User: The target is the S-adenosylmethionine decarboxylase proenzyme from Chloroflexota, possibly one domain of it; enzymes of this family supply a building block for polyamine synthesis. The binder is a 93-residue minibinder.
Target sequence: MPNRSEMLMNLGEHYICDLSGCDPALLFDSKRAKALFTQAVRKSGLTIVDEGYYEFSPHGFTCFLLLAESHASLHAWPEYGYCAVDLFTCNLDFDSQPLLHTLKDLFGCRHASMRRIERQGLLKPEALKEMA
Starting binder sequence: GRRLSDRSIRRARRFVRAIEASQRETYERFIEQGLVPPDQADSAFAATTAVAFKIALKHAGDPELRRELARDYKQAEILVAERIAERRRRRRS

A model of the two together, with the target as the first chain:
């Protein structure tokens, strides 16, 4: 584990996934698509505490999963065959590749990409006091 | 001391805001490529914020935190409605 900044901490790994060329029929079925997203996250060893969603008319939806100390979300545009997925997890040993492959397969996507972002902007409590 | 659930919810609030900004950055690249209309991106991220605050409110134990989150949730719902209305106007141009 790298120790690059003692005053800034790595709170976890943030993954942004873009899924394109997905099967529109799967994305138009929002109940099934939400279940598939939840299944993929659970299979990756992440614990889901709660979930919420918002459905757009006439189609499309947003799903948010509260994880034990993190979160995941999916935004679906069925008319474009596109999903934007983001995941933040405090499990620094988490391997994101199986999740990416599962999502690509379940949604029938032609292309999937994932970008990892370290979250280094959150200060430890002691550092916050010193800044005040 | 603070209850564990309240601390987790406060982290989720900060992460929802950070996720919205980060998703917007990535999404701007796809908008430049013509894959997603900008008004739909704004609606989607506003909806995520509303859902995240609704969930955080459901798990908040502290009355003061609950009042703060309820205000944030109501504000987020207003933004969703505004973004949807803007999307309908932009669809005509």
């Amino acid at each position: 584990m790298p120790n690059r900044s003692e005053m800034l901490m790595n709170l976890g790994e943030h993954y942004i996934c873009d899924l394109s060329g997905c099967d529109p029929a799967l994305l138009f079925d929002s109940k099934r698509a939400k279940a598939l997203f939840t299944q993929a996250v659970r299979k990756s060893g992440l614990t889901i505490v709660d979930e919420g969603y918002y459905e757009f008319s006439p189609h499309g939806f947003t799903c948010f999963l509260l994880l034990a100390e993190s979160h995941a979300s999916l935004h679906a545009w069925p008319e474009y065959g596109y999903c934007a997925v983001d995941l933040f997890t405090c499990n620094l040993d988490f391997d994101s590749q199986p999740l990416l492959h599962t999502l690509k397969d379940l949604f029938g996507c032609r292309h999937a990409s994932m970008r990892r972002i370290e979250r280094q902007g959150l200060l430890k409590p002691e550092a916050l006091k010193e800044m005040a | 001391g603070r209850r564990l659930s309240d601390r987790s919810i406060r982290r989720a609030r900060r992460f929802v805001r950070a996720i919205e900004a980060s998703q917007r950055e990535t999404y701007e690249r796809f908008i430049e490529q013509g894959l997603v209309p900008p008004d739909q991106a704004d609606s989607a991220f506003a909806a995520t914020t509303a859902v995240a605050f609704k969930i955080a409110l459901k798990h908040a134990g502290d009355p003061e935190l609950r009042r703060e989150l309820a205000r944030d949730y109501k504000q987020a719902e207003i933004l969703v409605a505004e973004r949807i209305a803007e999307r309908r106007r932009r669809r005509r141009s």
What does the site look like?

Expert: It is mostly β-strand surface. Aromatic and aliphatic side chains (the target's Tyr54, Phe56, Phe64, Leu66, Trp77, Phe88) lie among histidines (His14, His71, His75) and charged residues (Asp50, Glu79, Asp86, Arg115). Binder helices 1 and 2 cover most of it. Structures and outcomes here all come from a prediction model; no assay has measured binding.

User: Start with p.Ile19Val + p.Tyr27Phe + p.Ala44Leu: two positions on helix 1, one on helix 2.

Expert: In the starting design, Ile19 touches the target's His14, His71 and Asp86, Tyr27 lies on Trp77, and Ala44 sits against His75 and Trp77. Predicted affinity is about unchanged, so the starting design remains the working design. Val19 now meets the target's Phe64 and His71, Phe27 only grazes His75, and Leu44 turns to Phe56. The binder shifts, and contacts gained and lost may roughly cancel.

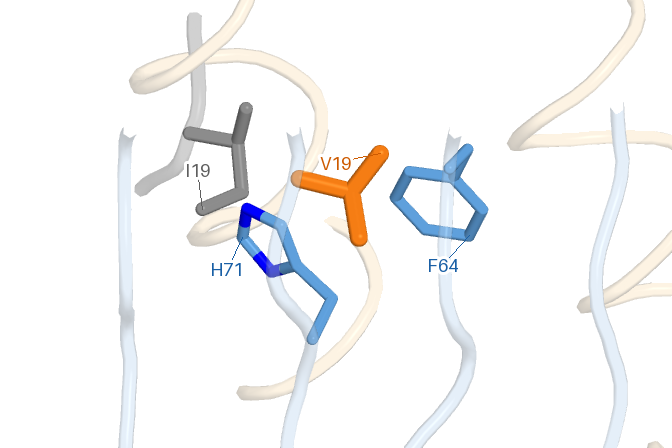
Close-up of p.Ile19Val near the target's Phe64 and His71, with the old side chain gray, the new one orange and the target's residues blue. Each close-up shows one of several predicted models, with close polar atoms joined by dashes; the discussion ignores those that don't recur across predictions.

User: Next, p.Arg29His, also on helix 1.

Expert: Arg29 sits close to the target's Arg115, one positive charge facing another. The replacement is predicted to boost binding, and it joins the working design. His29 rests on the target's Ile16 and hydrogen-bonds to Arg115. Relief from the like-charge clash is the likely reason, though the binder also shifts and Tyr27 loses Trp77.

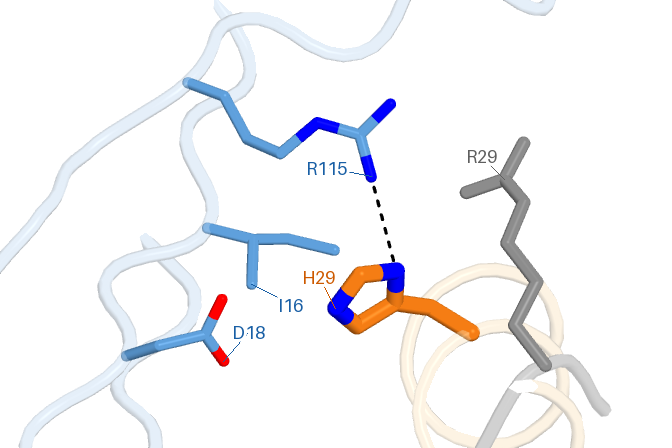
Close-up of p.Arg29His with the target's Ile16, Asp18 and Arg115.

User: And p.Ala47Pro, in the middle of helix 2?

Expert: Ala47 packs against the target's Tyr54. This variant is a much poorer predicted binder, and the working design stays as it is. The model finds no placement it trusts for the proline. Proline disfavors the interior of a helix, so the replacement probably disturbs helix 2 itself.

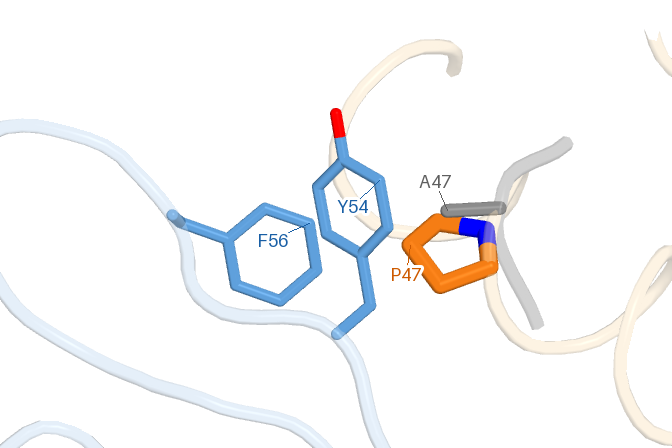
Close-up of p.Ala47Pro beside the target's Tyr54 and Phe56.

User: What about p.Arg2Leu + p.Arg11Glu + p.Ile19Leu, at the N-terminal loop and along helix 1?

Expert: Arg2 has no lasting contact, Arg11 lies against the target's Glu130, and Ile19 against Phe64. The calculation sees little difference, so nothing is carried forward. Leu2 reaches the target's Thr47, Glu11 touches nothing steadily, and Leu19 has only light contacts, including His71 and Phe88. Glu11 would bring a negative charge toward Glu130, but new contacts by the binder's Leu4 may compensate.

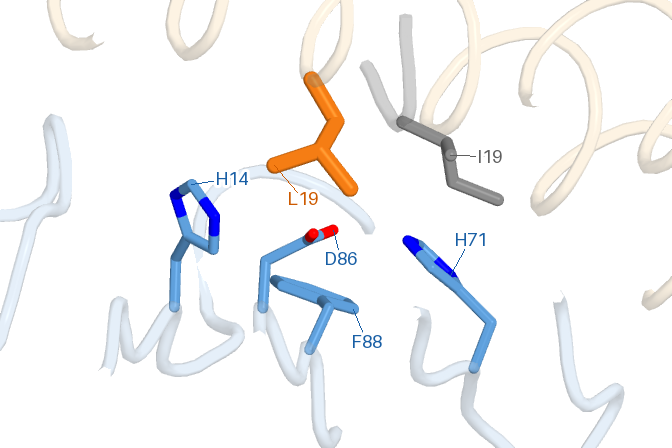
Close-up of p.Ile19Leu with the target's His14, His71, Asp86 and Phe88.

User: Then p.Arg14Asn + p.Lys58Tyr, on helices 1 and 2.

Expert: Arg14 has no steady partner, whereas Lys58 forms a salt bridge with the target's Asp50. The pair is strongly disfavored by the calculation and is dropped. Neither new side chain has a reliable predicted position. Tyrosine lacks lysine's positive charge, so losing the attraction to Asp50 is a plausible cause, although the two replacements were not separated.

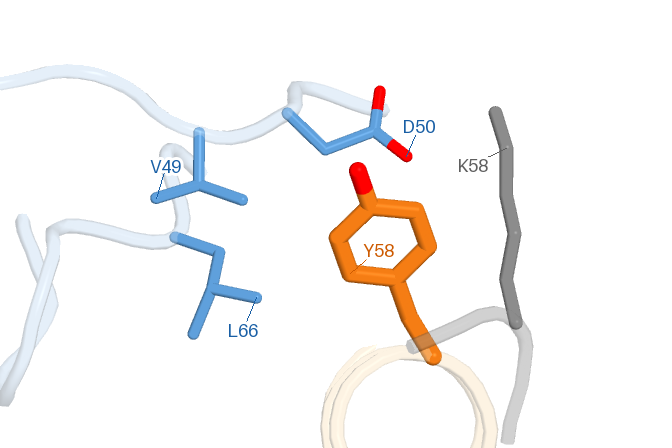
Close-up of p.Lys58Tyr near the target's Val49, Asp50 and Leu66.

User: How does p.Ser43Tyr + p.Ile55Ala do, both on helix 2?

Expert: Ser43 lightly touches the target's Phe56; Ile55 covers Asp50, Glu51, Phe64 and Leu66. Predicted affinity decreases, and the working design is kept. Tyr43 does gain the target's Tyr54, but Ala55 only skims Asp50 and Leu66. The smaller alanine probably leaves nonpolar surface poorly covered, though the pair does not prove which change matters.

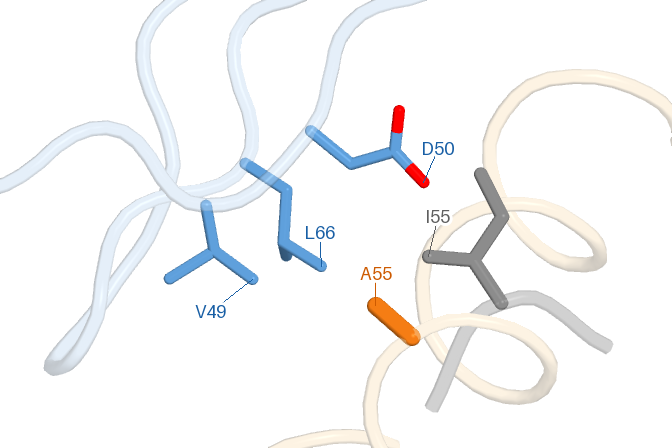
Close-up of p.Ile55Ala with the target's Val49, Asp50 and Leu66.

User: Try p.Arg2Met + p.Arg11Asn + p.Ala47Ser, spanning the N-terminal loop and helices 1 and 2.

Expert: Arg2 is without a steady contact, Arg11 packs on the target's Glu130, and Ala47 on Tyr54. The variant is a poorer predicted binder and is not adopted. Met2 and Asn11 find no steady partners, while Ser47 touches both Tyr54 and Phe56 of the target. A polar hydroxyl beside those aromatic rings may be unwelcome, but the contacts alone do not settle the matter.

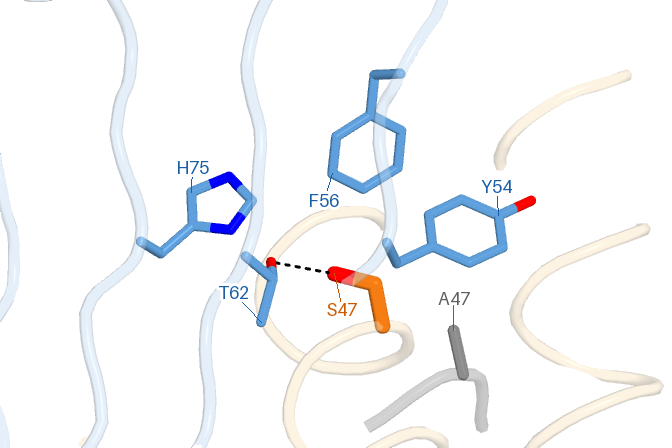
Close-up of p.Ala47Ser with the target's Tyr54, Phe56, Thr62 and His75.

User: Now p.Arg14Leu + p.His29Ala, both on helix 1.

Expert: Arg14 makes no steady contact. His29 packs on the target's Ile16 and hydrogen-bonds to Arg115. Together the replacements are predicted to diminish binding, so His29 stays. Leu14 gains the target's Ala127 and Met131, but Ala29 reaches nothing. Alanine's side chain cannot hydrogen-bond, which probably outweighs the new contacts at position 14.

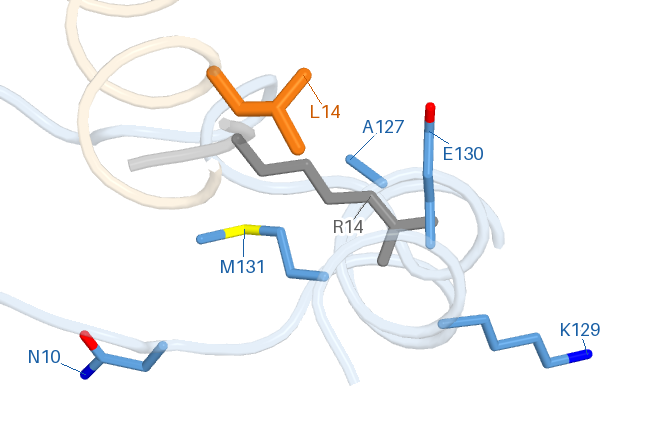
Close-up of p.Arg14Leu with the target's Asn10, Ala127, Lys129, Glu130 and Met131.

User: Consider p.Arg7Gln + p.Glu32Asn + p.Val51Ala, two on helix 1 and one on helix 2.

Expert: Arg7 and Glu32 lack steady target contacts; Val51 packs on the target's Gly52, Tyr53 and Phe64. The calculation disfavors this variant, and the working design is unchanged. None of the three has a dependable modelled position. Alanine is smaller than valine and would cover less of that nonpolar patch, a possible but unisolated cause.

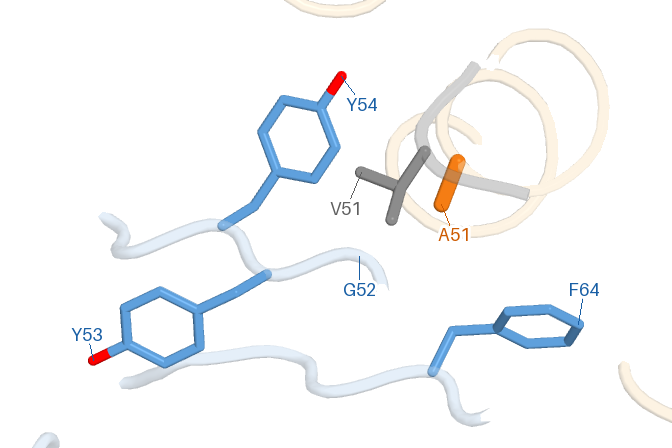
Close-up of p.Val51Ala with the target's Gly52, Tyr53, Tyr54 and Phe64.

User: Next is p.Arg7Lys + p.Ala18Val + p.Ala52Asp, again two on helix 1 and one on helix 2.

Expert: Arg7 has no steady contact, Ala18 brushes the target's Leu123, and Ala52 lies on Phe64. The combination is predicted to be very harmful and is left out. No trustworthy arrangement emerges for the new side chains. Asp52 would place a negative charge where Ala52 met an aromatic ring, which may be the main cost.

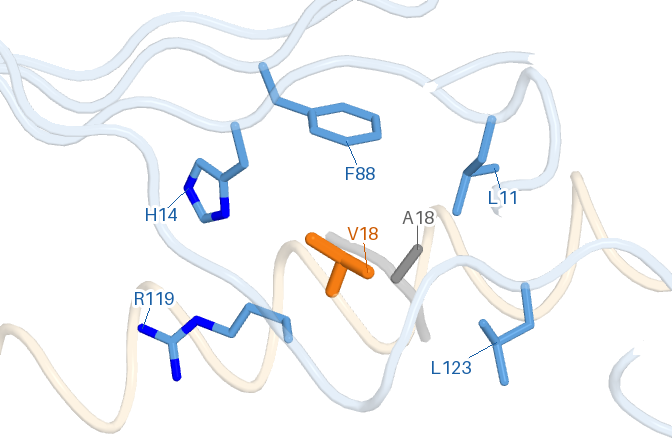
Close-up of p.Ala18Val with the target's Leu11, His14, Phe88, Arg119 and Leu123.

User: What of p.Gln40Lys + p.Val51Leu, both on helix 2?

Expert: In the working design Gln40 has no steady contact, and Val51 covers the target's Gly52, Tyr53 and Phe64. This is a better predicted binder, so both replacements are carried forward. Lys40 packs on the target's Trp77, forms a salt bridge with Glu79 and hydrogen-bonds to Tyr80. Leu51 keeps the earlier contacts and adds Thr62. Opposite charge at one position and extra nonpolar bulk at the other both make sense, but their shares are unknown.

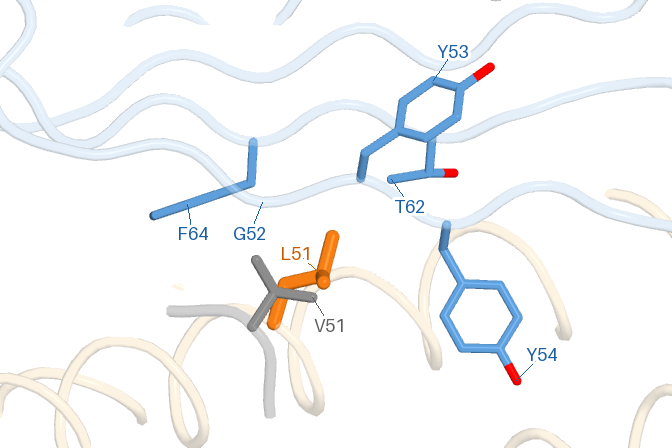
Close-up of p.Val51Leu with the target's Gly52, Tyr53, Tyr54, Thr62 and Phe64.

User: Does p.Ile19Val do anything on its own?

Expert: Ile19 now rests on the target's Phe64 and His71. The replacement is predicted to be harmless but no improvement, so isoleucine stays. Val19 touches the same two residues. Both side chains are nonpolar and similar in size, which fits the lack of change.

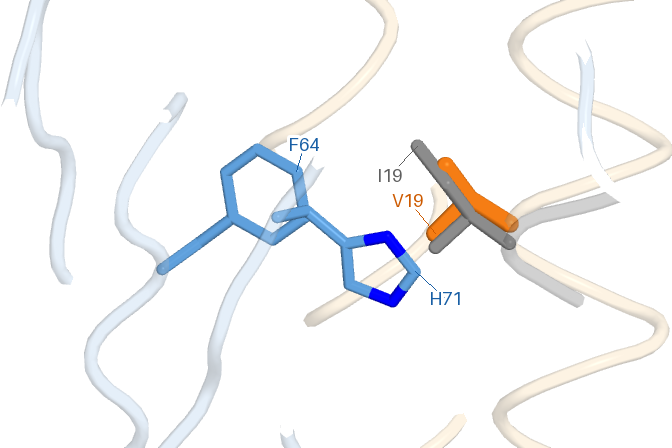
Close-up of p.Ile19Val with the target's Phe64 and His71.

User: Then p.Ala44Val + p.Phe45Thr, neighbors on helix 2.

Expert: Ala44 packs on the target's His75 and Trp77, and Phe45 on His75. Predicted affinity falls, and neither replacement is kept. Val44 moves to the target's Phe56, while Thr45 has no steady contact. Lys40 also loses its hydrogen bond to Tyr80. Giving up the aromatic ring of Phe45 is a likely contributor, but the binder's shift blurs the picture.

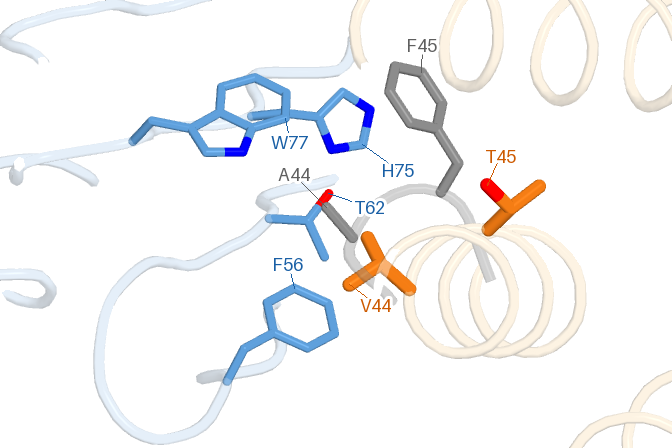
Close-up of p.Ala44Val + p.Phe45Thr with the target's Phe56, Thr62, His75 and Trp77.

User: How about p.Glu25Gln + p.Arg87Tyr, on helices 1 and 3?

Expert: Glu25 lightly touches the target's His14, Ile16, Ile117 and Arg119; Arg87 grazes Phe56. The variant is disfavored by the calculation and goes no further. Yet Gln25 gains hydrogen bonds to the target's His14 and Arg119 and packs on Ile117, while Tyr87 has no steady contact. Losing glutamate's negative charge near Arg119 may matter, but the contacts do not clearly explain the result.

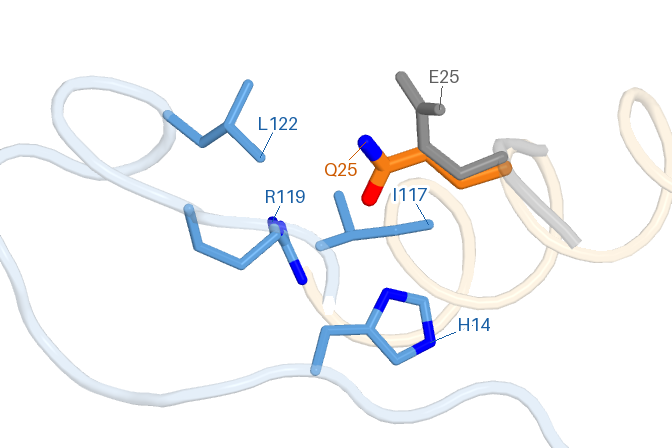
Close-up of p.Glu25Gln with the target's His14, Ile117, Arg119 and Leu122.

User: Next, p.Ile19Tyr + p.Pro37Ile + p.Ile55Phe, at helix 1, the loop after it and helix 2.

Expert: Ile19 packs on the target's Phe64 and His71, Pro37 on Tyr80, and Ile55 on Glu51 and Phe64. Binding is predicted to diminish greatly, so all three original residues remain. The model cannot place the new side chains with confidence. Tyrosine and phenylalanine are bulkier than isoleucine and may not fit, though no single replacement can be blamed.

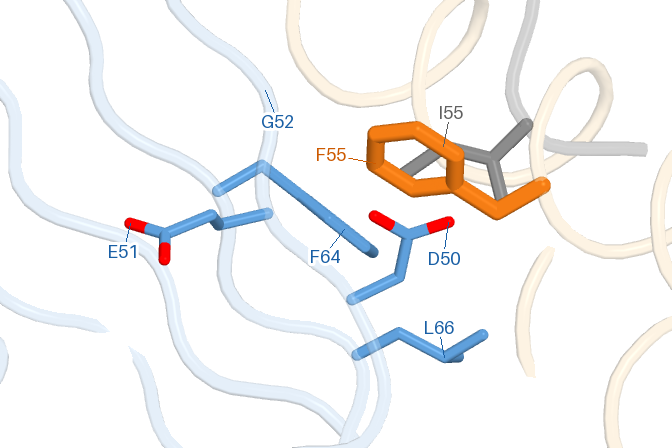
Close-up of p.Ile55Phe with the target's Asp50, Glu51, Gly52, Phe64 and Leu66.

User: And p.Ser22Thr + p.Gln23Trp + p.Ala47Glu, on helices 1 and 2?

Expert: Ser22 hydrogen-bonds to the target's His71; Gln23 does so to Ser73, His75 and Asp86; Ala47 packs on Tyr54 and Phe56. This set is predicted to be severely harmful and is rejected. Thr22 now meets the target's Ile16, Trp23 packs on His75, and Glu47 keeps only Tyr54. The loss of Gln23's polar contacts and a charge beside aromatic rings are both plausible causes.

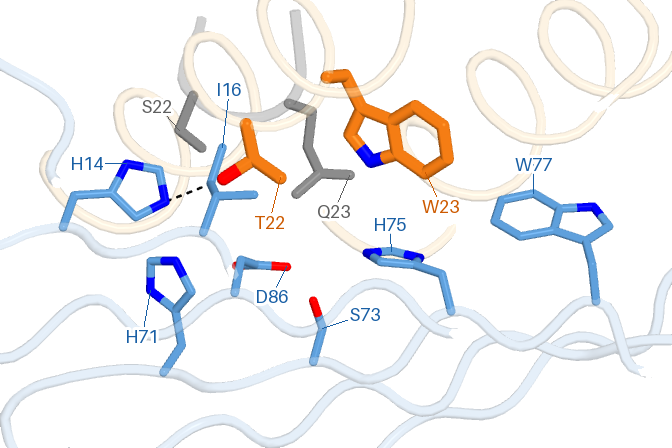
Close-up of p.Ser22Thr + p.Gln23Trp with the target's His14, Ile16, His71, Ser73, His75, Trp77 and Asp86.

User: What happens with p.Ser22Asp + p.Asp62Pro + p.Arg87Val, on helix 1, the loop after helix 2 and helix 3?

Expert: Ser22 hydrogen-bonds to the target's His71, Asp62 has no steady contact, and Arg87 skims Phe56. The trio is favored by the calculation and enters the working design. Asp22 keeps the hydrogen bond to His71 and adds packing on the target's Phe88. Pro62 lightly touches Met131 and Ala132; Val87 has no steady contact. An acidic group suits a histidine partner, but the gain cannot be assigned to Asp22 alone.

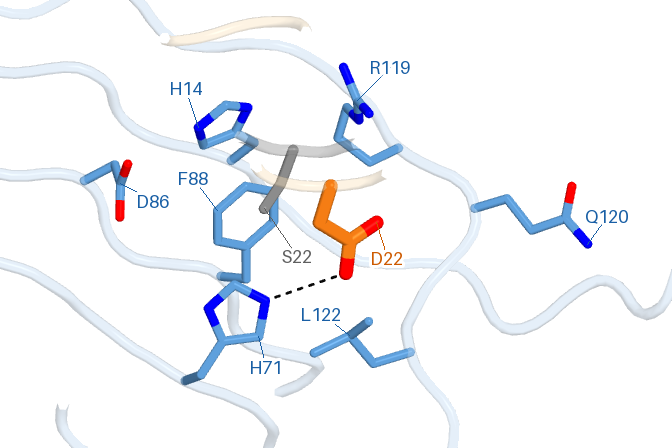
Close-up of p.Ser22Asp with the target's His14, His71, Asp86, Phe88, Arg119, Gln120 and Leu122.

User: Now p.Ile19Val + p.Thr26Leu + p.Tyr27Met, all on helix 1.

Expert: Ile19 packs on the target's Phe64, Thr26 hydrogen-bonds to His14 and Asp86, and Tyr27 has no steady partner. The result is a poorer predicted binder, and the working design stands. Val19 touches the target's Phe64 and His71, Leu26 packs on Ile16 and Asp86, and Met27 finds nothing steady. Leucine's side chain cannot replace threonine's hydrogen bonds, the likeliest cost here.

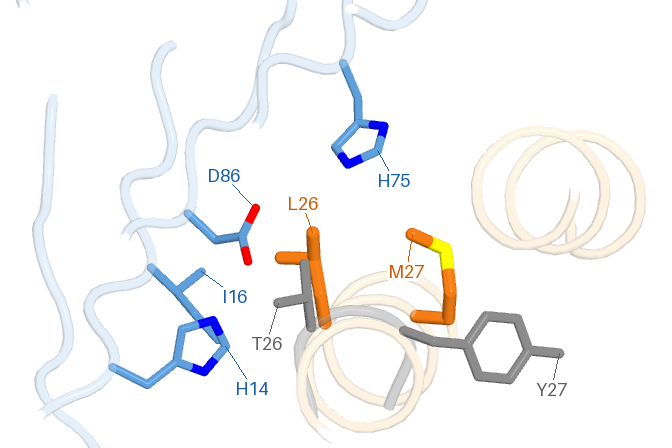
Close-up of p.Thr26Leu + p.Tyr27Met with the target's His14, Ile16, His75 and Asp86.

User: And p.Ile19Val + p.Val36Ala, on helix 1 and the loop after it?

Expert: Ile19 lies on the target's Phe64, and Val36 on Trp77 and Tyr82. Predicted affinity decreases, so neither is adopted. Val19 touches Phe64 and His71, but Ala36 keeps only Trp77. Lys40 also loses its contacts with Tyr80. Since p.Ile19Val alone made little difference in an earlier background, the smaller Ala36 is the likelier cause.

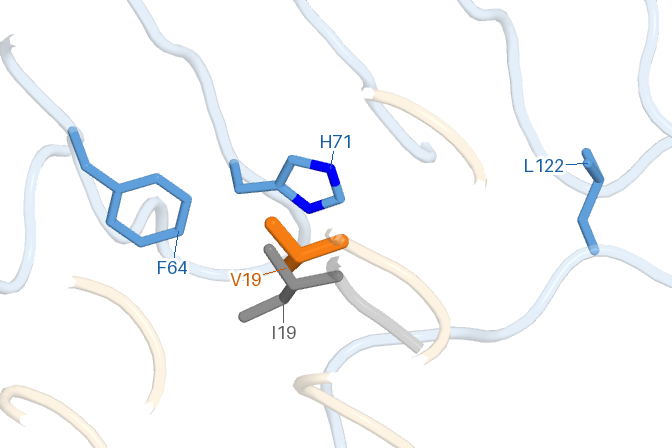
Close-up of p.Ile19Val with the target's Phe64, His71 and Leu122.

User: Which design comes out best overall?

Expert: The best is the working design carrying p.Arg29His, p.Gln40Lys, p.Val51Leu, p.Ser22Asp, p.Asp62Pro and p.Arg87Val. It is a far better predicted binder than the starting design, with a confidently modelled interface.
Final binder sequence: GRRLSDRSIRRARRFVRAIEADQRETYEHFIEQGLVPPDKADSAFAATTALAFKIALKHAGPPELRRELARDYKQAEILVAERIAEVRRRRRS

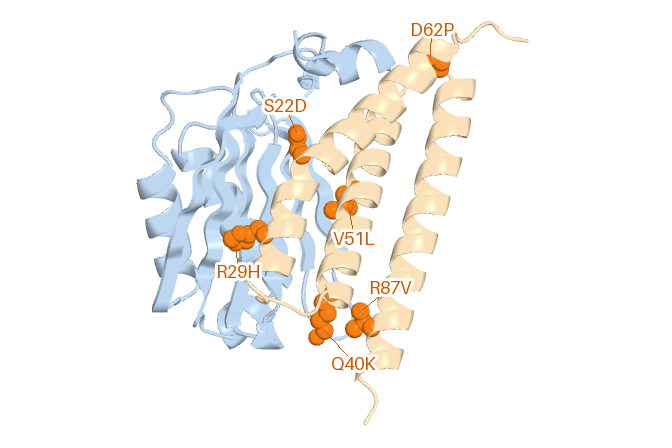
The whole final complex, with the target pale blue, the binder pale orange and the side chains that differ from the start as orange spheres.

User: What does this target want from a binder?

Expert: The predictions favor nonpolar side chains of the right size over the target's hydrophobic strands. Position 55 suits isoleucine: sets containing alanine or phenylalanine there did worse. Position 51 seems to suit leucine, and position 36 valine. Position 19 tolerates valine, while tyrosine appeared only in a failing set. Position 47 favors small, nonpolar alanine; proline alone was badly disfavored, and the sets with serine or glutamate also lost.

Charge should complement the target. Lys58 pairs with Asp50, and Lys40 with Glu79. At 29, near Arg115, histidine is preferred to arginine. Polar side chains suit the histidines and Asp86: aspartate at 22, glutamine at 23 and threonine at 26.

Avoid proline within helix 2, acidic residues against the target's aromatic rings, and swapping these hydrogen-bonding residues for nonpolar ones. Apart from 19, 29 and 47, where single replacements were tried, these lessons rest on combined changes and remain tentative.